# Side-chain substitutions in a nanobody directed at a Pandoraea DUF5678 protein

The target is a DUF5678 domain-containing protein from Pandoraea, and the sequence used here may represent one domain of it. Its binding site spans strands and neighbouring helical and loop segments, with aromatic and aliphatic side chains lying among acidic ones.

Target sequence: MSDSNRTSGKDEGSGGQGDDRLDLPKSLTREGHVVWFHEYKKYLGYAWDESAGEIRRAHVSDPEHAIYFETFAEAMVATDRLMGPHVIIRAAKRGDKPRLLR

Starting nanobody: QVQLVESGGGLVQAGGSLRLSCAASGRTSSIKLFGWFRQAPGKEREIVGAISSTGRSTYYADSVRGRVTISRDYAQNTVYLQMNSLKPEDTAVYYCAAIGGGGRRSIMSTSSYDYWGQGTQVTVSS

In silico complex, binder last:
Amino acid sequence: MSDSNRTSGKDEGSGGQGDDRLDLPKSLTREGHVVWFHEYKKYLGYAWDESAGEIRRAHVSDPEHAIYFETFAEAMVATDRLMGPHVIIRAAKRGDKPRLLR
Amino acid sequence: QVQLVESGGGLVQAGGSLRLSCAASGRTSSIKLFGWFRQAPGKEREIVGAISSTGRSTYYADSVRGRVTISRDYAQNTVYLQMNSLKPEDTAVYYCAAIGGGGRRSIMSTSSYDYWGQGTQVTVSS
């Protein structure tokens, strides 16, 4: 009974299941860690917003436009919950299927 | 319509500093944002940072955060990249780029930039 339900912290066996429910992208375009907004199927990026006259954090659709962080910790602090539900995913090299890291 | 010319590259010891310049000419009033990119041997071109044409908004890549500063000289239509605490991994050709067209554009993508300089080589010796 308890084996069918999992919570954060000790979720070693949920990689494949978690991946499926989060609609992870098939590949990334660089080695590194990215923020994946699974409900929007978008990444954390930065965009020039001409109407605001600012460079702003943005949801971006193209993995070429995503911010690639060197470490998990850097990716974890790059956004907050106000931009939407998200996870950190990593690819070991260009074209790899990304892996969920939380 | 817009020409960008980088200068200031060269050989520098690890731990040293270097200031790159990007002189803009032509229809410079159309420029919305300047970006600095770099390309190390065997790697793809990547953003280092960006600054809006007004200077009020900036971005720095995590790999250089705390070590670089982008600034503008409005009178001379010049953008600077001040790099400190240089490391051998900072060795690359550095490019100045600009967004001149309208609309929302990812600053991370080279395809967002309408104008590019020829690049200037920075080599950091260990």

Residues are numbered sequentially along each chain rather than by an antibody convention. Every structure and every statement about binding below comes from computation, not experiment.

In the starting model, the binder's CDR3 runs alongside the target strand from Y46 to D49, pairing with its backbone, and reaches target H65. CDR1 and CDR2 gather around target W48 and I55. Each variant is made from, and compared with, the best design so far.

## 1. K32→M

Substituting K32→M in CDR1 gives a predicted loss. The lysine rests on target W48 and forms a salt bridge with target E50, whereas the methionine meets target I55 and R56 in a shifted pose. Because the whole binder moves, the loss cannot be assigned to the salt bridge alone.

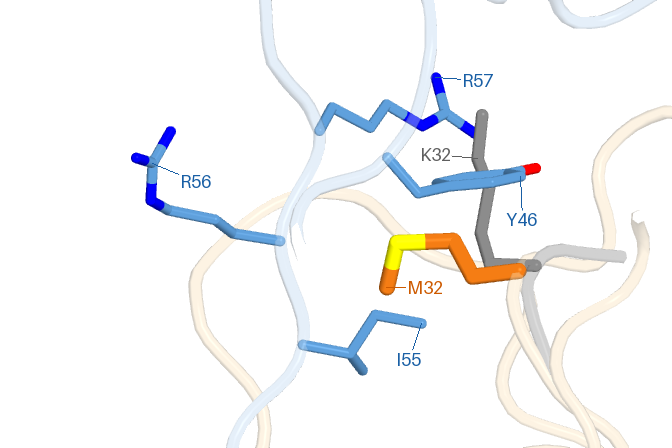
K32→M near target I55 and R56, with the old binder laid onto the new pose, the old side chain gray, the new one orange and target residues blue. Each close-up shows one of several predicted models, with close polar atoms joined by dashes; some don't hold up in repeat predictions, and the text doesn't count them.

## 2. L33→K

The neighbouring substitution, L33→K, brings a predicted loss. Leucine lies against target W48 and I55, but lysine keeps only W48, and binder K32 loses its hold on target W48 and E50. New CDR2 contacts do not compensate. A flexible, charged side chain probably fits this nonpolar patch less well.

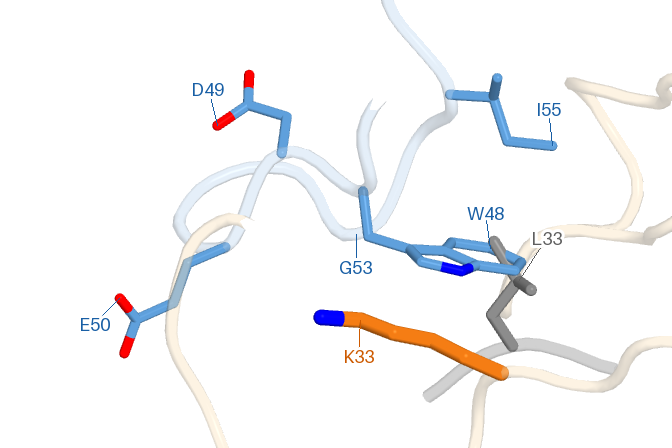
L33→K with target W48, E50 and I55.

## 3. I107→W

In CDR3, I107→W produces a large predicted loss. Isoleucine makes a backbone hydrogen bond with target Y46 and nestles among target Y46, A47, W48 and I55. With tryptophan, no reliable pose emerges, plausibly because the indole is too big for this space.

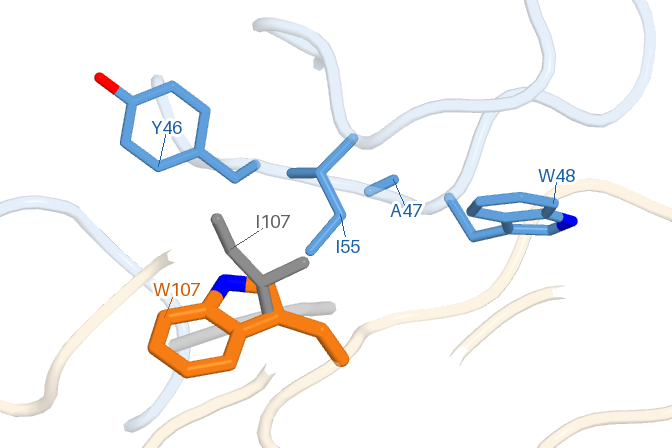
I107→W with target Y46, A47, W48 and I55.

## 4. S57→F

Predicted binding is essentially unchanged by S57→F in CDR2, and serine stays. It touches target E54 and I55 and hydrogen-bonds to the I55 backbone, while phenylalanine leans on target Y46 and I55. Binder S52, T54 and R56 gain polar contacts with target E54, but CDR1 loses contacts with target W48 and E50. These changes may roughly cancel.

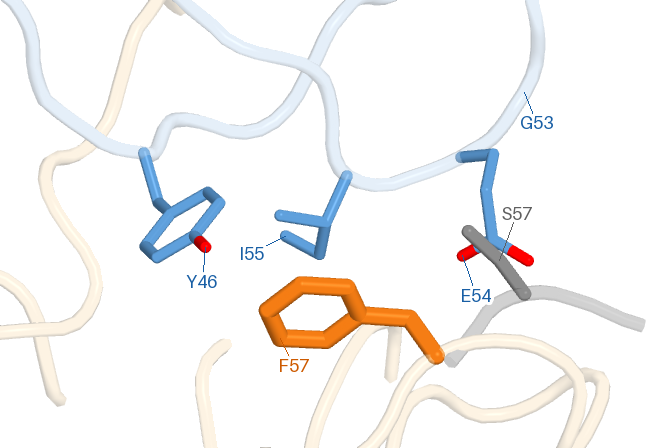
S57→F with target Y46, E54 and I55.

## 5. R105→P

R105→P in CDR3 is predicted to be neutral and is not retained. The backbone hydrogen bond with target W48 survives, and the proline ring adds contact with that residue. Since proline has no amide hydrogen, the bond presumably uses the binder's carbonyl, which any residue can supply.

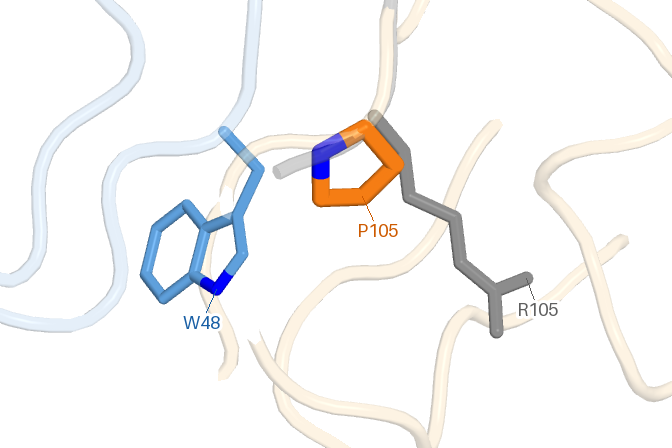
R105→P with target W48.

## 6. I99→T

With I99→T in CDR3, the prediction hardly moves, so isoleucine remains. It only grazes target W48, and threonine makes no consistent contact. Binder G103 gains a backbone pairing with target E50, without evident benefit. Position 99 appears peripheral.

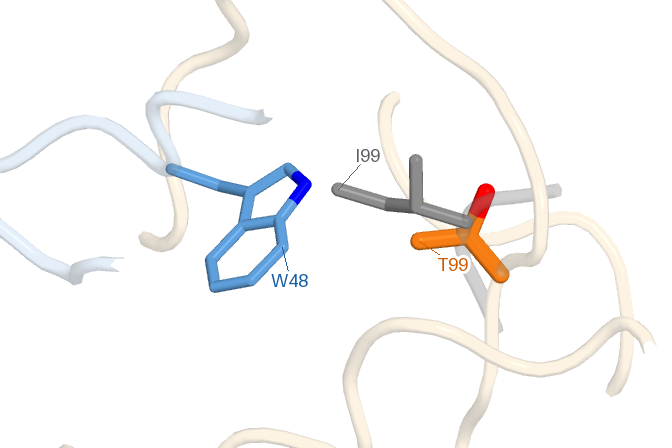
I99→T with target W48.

## 7. K32→V

K32→V yields neither a predicted gain nor a loss, and lysine is kept. Valine preserves contact with target W48 but gives up the salt bridge to target E50, while binder M108 gains contact with target Y46. Read alongside the methionine variant, this suggests that staying on W48 matters more than the charge.

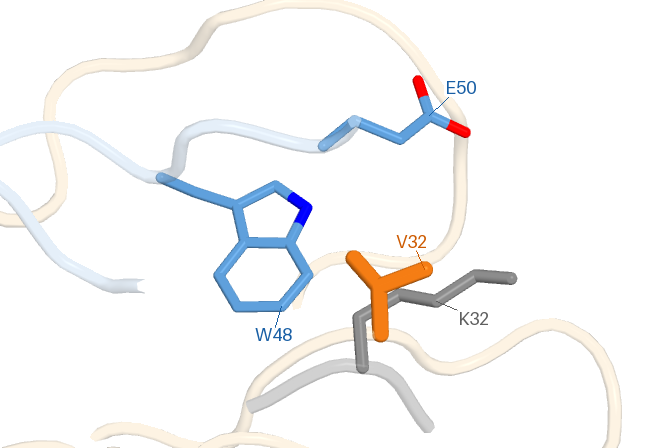
K32→V with target W48 and E50.

## 8. Y59→M

The CDR2 substitution Y59→M leaves predicted binding about level and is set aside. Both side chains lie against target Y46 and I55, which suggests that nonpolar coverage suffices without an aromatic ring or hydroxyl.

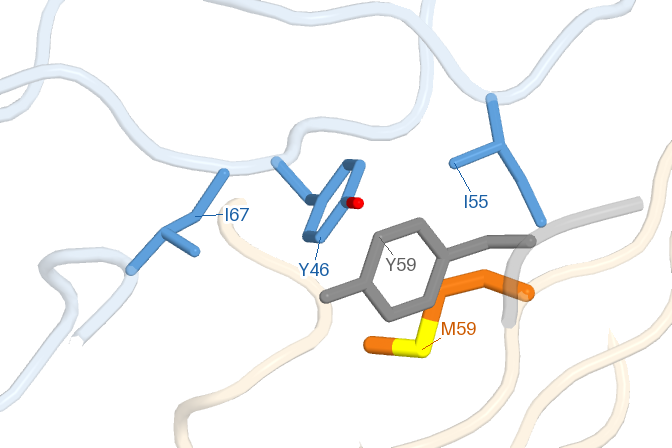
Y59→M with target Y46 and I55.

## 9. R104→Y

R104→Y in CDR3 gives a predicted gain, and this variant becomes the best design so far. Arginine touches target A47 and forms a salt bridge with target D49; tyrosine lies across both. A flat ring may cover this strand more effectively than a flexible chain whose ion pair must compete with water.

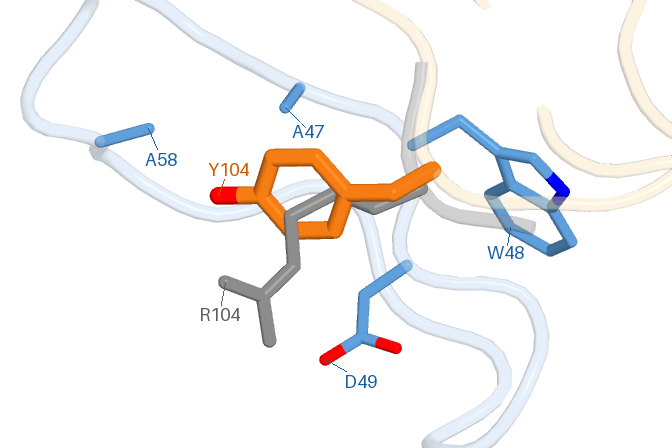
R104→Y with target A47 and D49.

## 10. S57→R

A large predicted loss follows S57→R. Serine contacts target E54 and the backbone of target I55, but the arginine variant has no dependable pose, despite the nearby acid. Size alone is an unlikely cause, since phenylalanine is tolerated in the starting design. The charge or reach of arginine may be responsible.

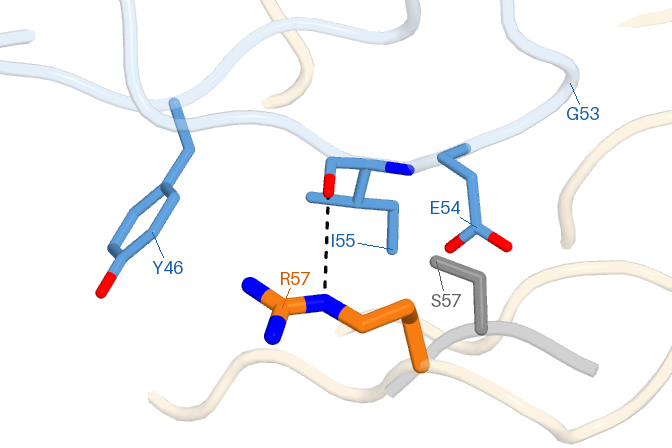
S57→R with target Y46, E54 and I55.

## 11. S109→Y

Introducing S109→Y in CDR3 results in a predicted loss. Serine and tyrosine both touch target H65, so the contacts offer no clear explanation. The ring may be awkward to accommodate beside this helical segment.

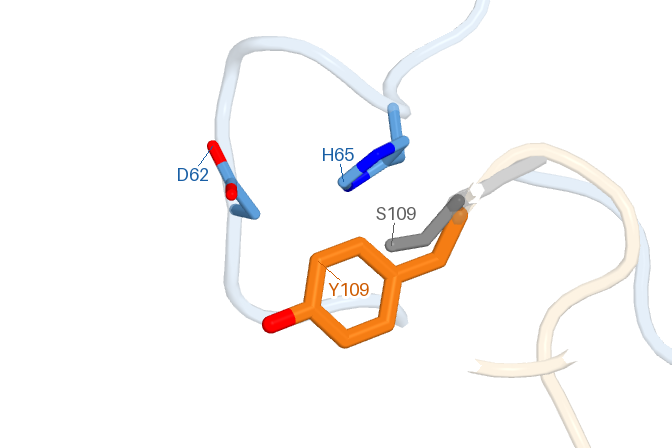
S109→Y with target D62 and H65, the old binder laid onto the new pose.

## 12. I107→V

I107→V leads to a predicted loss. Valine retains the backbone bond to target Y46 and the contacts with target Y46, A47 and W48, and even touches target I55. Being one carbon shorter, it may fill the space less completely. Together with the tryptophan variant, this implies a narrow size preference.

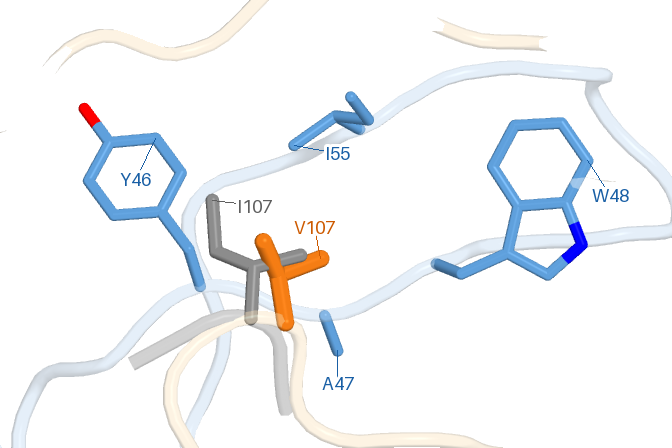
I107→V with target Y46, A47, W48 and I55.

## 13. S109→R

For S109→R, the outcome is a predicted loss. Arginine touches target H65 as serine does, but binder S106 loses that residue and binder K32 no longer rests on target E50, although binder I107 gains target I55. The long side chain seems to disturb its surroundings without finding a new partner.

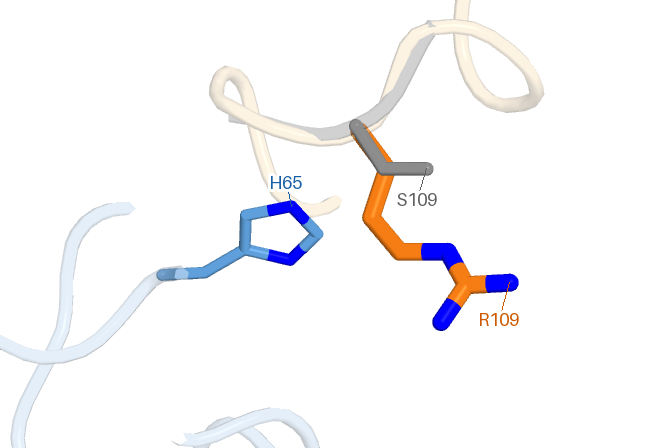
S109→R with target H65, the old binder laid onto the new pose.

## 14. A50→I

At the start of CDR2, A50→I causes a large predicted loss. Alanine only brushes target I55. Isoleucine presses against it, and binder Y59 loses that contact while binder I107 gains it. Binder D62 forms a salt bridge with target R30, but the one between binder E44 and target R94 disappears. The added bulk probably forces the binder to sit differently.

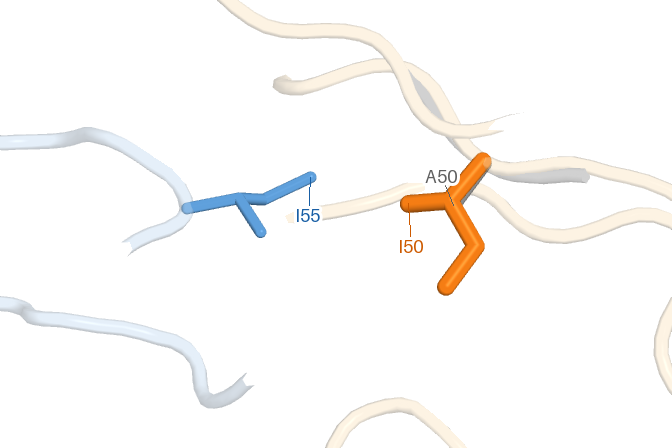
A50→I with target I55, the old binder laid onto the new pose.

## 15. R105→M

R105→M makes no appreciable difference to the prediction, and arginine stays. The backbone bond with target W48 persists, as it does with proline, supporting the view that this position acts through its main chain.

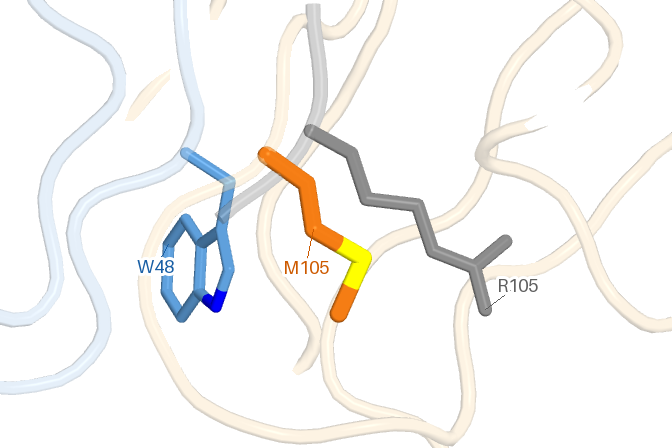
R105→M with target W48.

## 16. L33→Y

The variant carrying L33→Y shows a large predicted loss. Leucine sits against target W48 and I55, whereas tyrosine leaves the model unable to place the binder with assurance. As lysine also fares worse, the position seems to need a compact, nonpolar side chain.

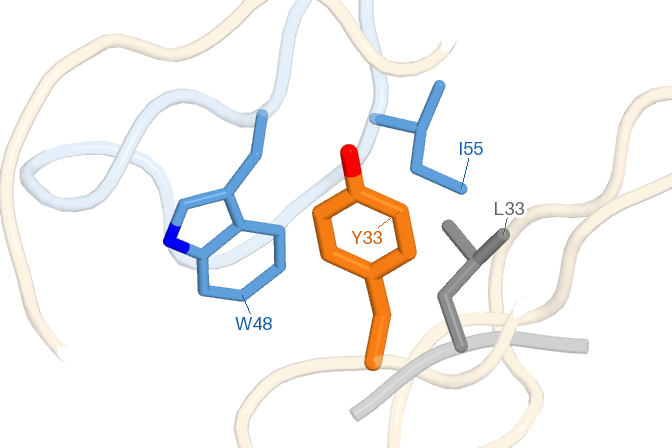
L33→Y with target W48 and I55.

## 17. S109→L

S109→L registers as a predicted loss, although contact with target H65 remains. Aromatic, charged and aliphatic replacements have now all fared worse than serine, which points to their shared bulk as the likely difficulty.

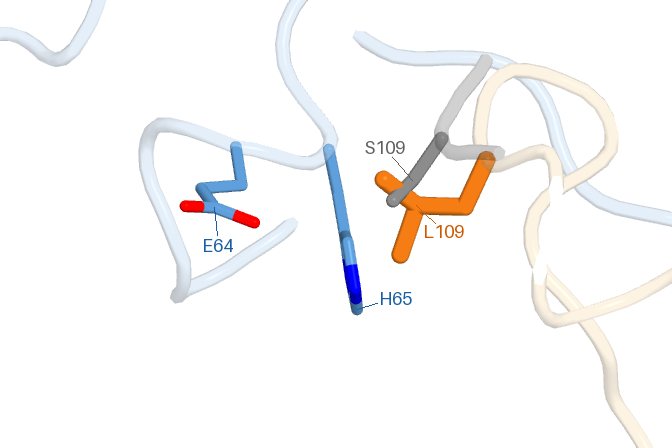
S109→L with target E64 and H65.

## 18. S106→P

From S106→P in CDR3 comes a predicted gain, and proline is carried forward with binder Y104. Serine rests on target H65, while proline lightly touches target Y46, A47, V60 and H65. Binder Y104 trades contact with target D49 for a hydrogen bond to the backbone of target H59. Binder I107 gains target I55, and binder G103 loses a bond to target E50. These mixed changes do not settle the cause, but proline may stiffen the loop in a shape suited to strand pairing.

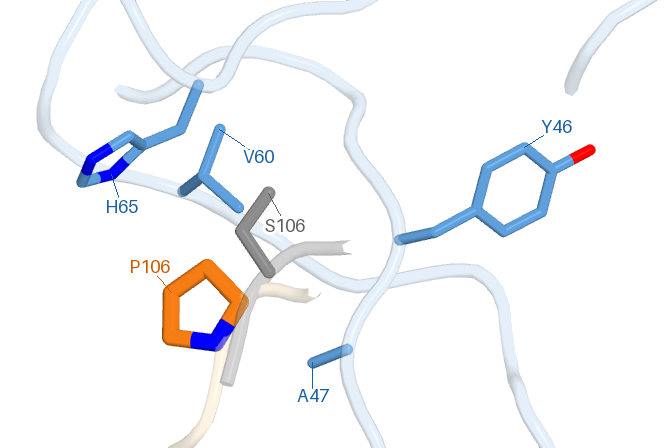
S106→P with target Y46, A47, V60 and H65.

## 19. S109→G

S109→G delivers a predicted gain and is retained. In the proline-containing design, serine touches and hydrogen-bonds to target H65; glycine bonds to it through the backbone. Binder G103 regains hydrogen bonding with target E50 and binder S57 settles against target I55, while binder Y104 lets go of target H59 and binder I107 of target I55. Removing the side chain may let the loop seat more comfortably, consistent with the losses from larger residues.

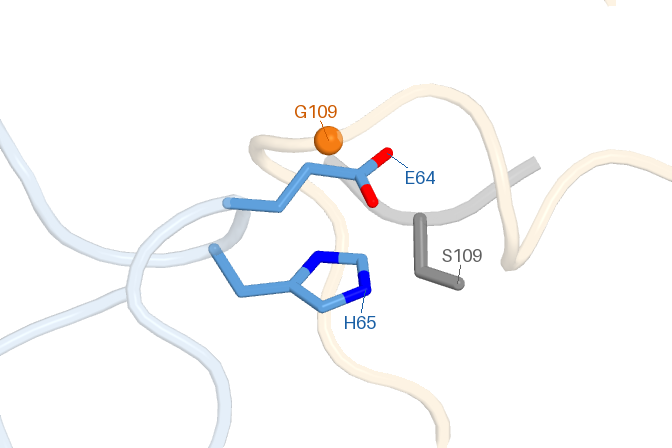
S109→G with target E64 and H65.

## What the predictions favor against this target

The best design overall combines R104→Y, S106→P and S109→G, all in CDR3. It shows a large predicted gain over the start, and its interface is modelled with confidence.

Final nanobody: QVQLVESGGGLVQAGGSLRLSCAASGRTSSIKLFGWFRQAPGKEREIVGAISSTGRSTYYADSVRGRVTISRDYAQNTVYLQMNSLKPEDTAVYYCAAIGGGGYRPIMGTSSYDYWGQGTQVTVSS

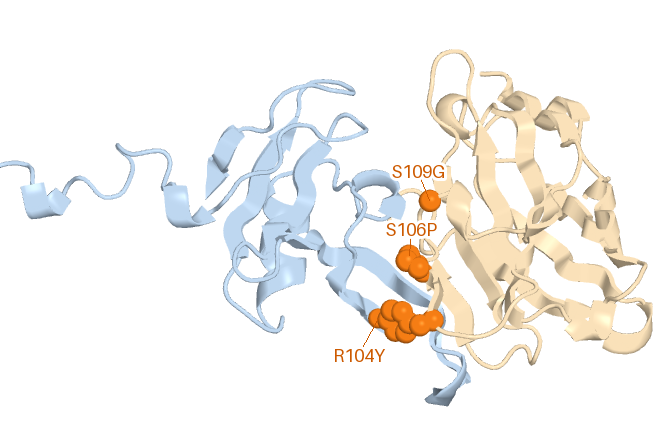
The final complex, with the target pale blue, the binder pale orange and side chains that differ from the start as orange spheres.

The predictions favor a CDR3 that pairs with the target's backbone, through binder G103, R105 and I107 to target E50, W48 and Y46, respectively. Along this loop they prefer tyrosine at 104 over target A47 and D49, proline at 106 beside target V60 and H65, and glycine at 109 against target H65. Binder M108, never varied, covers target Y46, H65 and I67.

The nonpolar patch formed by target Y46, W48 and I55 appears to demand a close fit: isoleucine at binder position 107, leucine at 33 and a small residue such as alanine at 50. There is more freedom at 105 and 99, at 59 with a side chain that still covers the patch, and at 32 provided contact with target W48 survives.

The modelled results argue against added bulk at binder positions 33, 50, 107 and 109, and against shortening 107. They also disfavor lysine at 33, methionine at 32 and arginine at 57. Although the site carries several acids, the predictions appear to reward shape and backbone pairing more than salt bridges to target D49 or E50.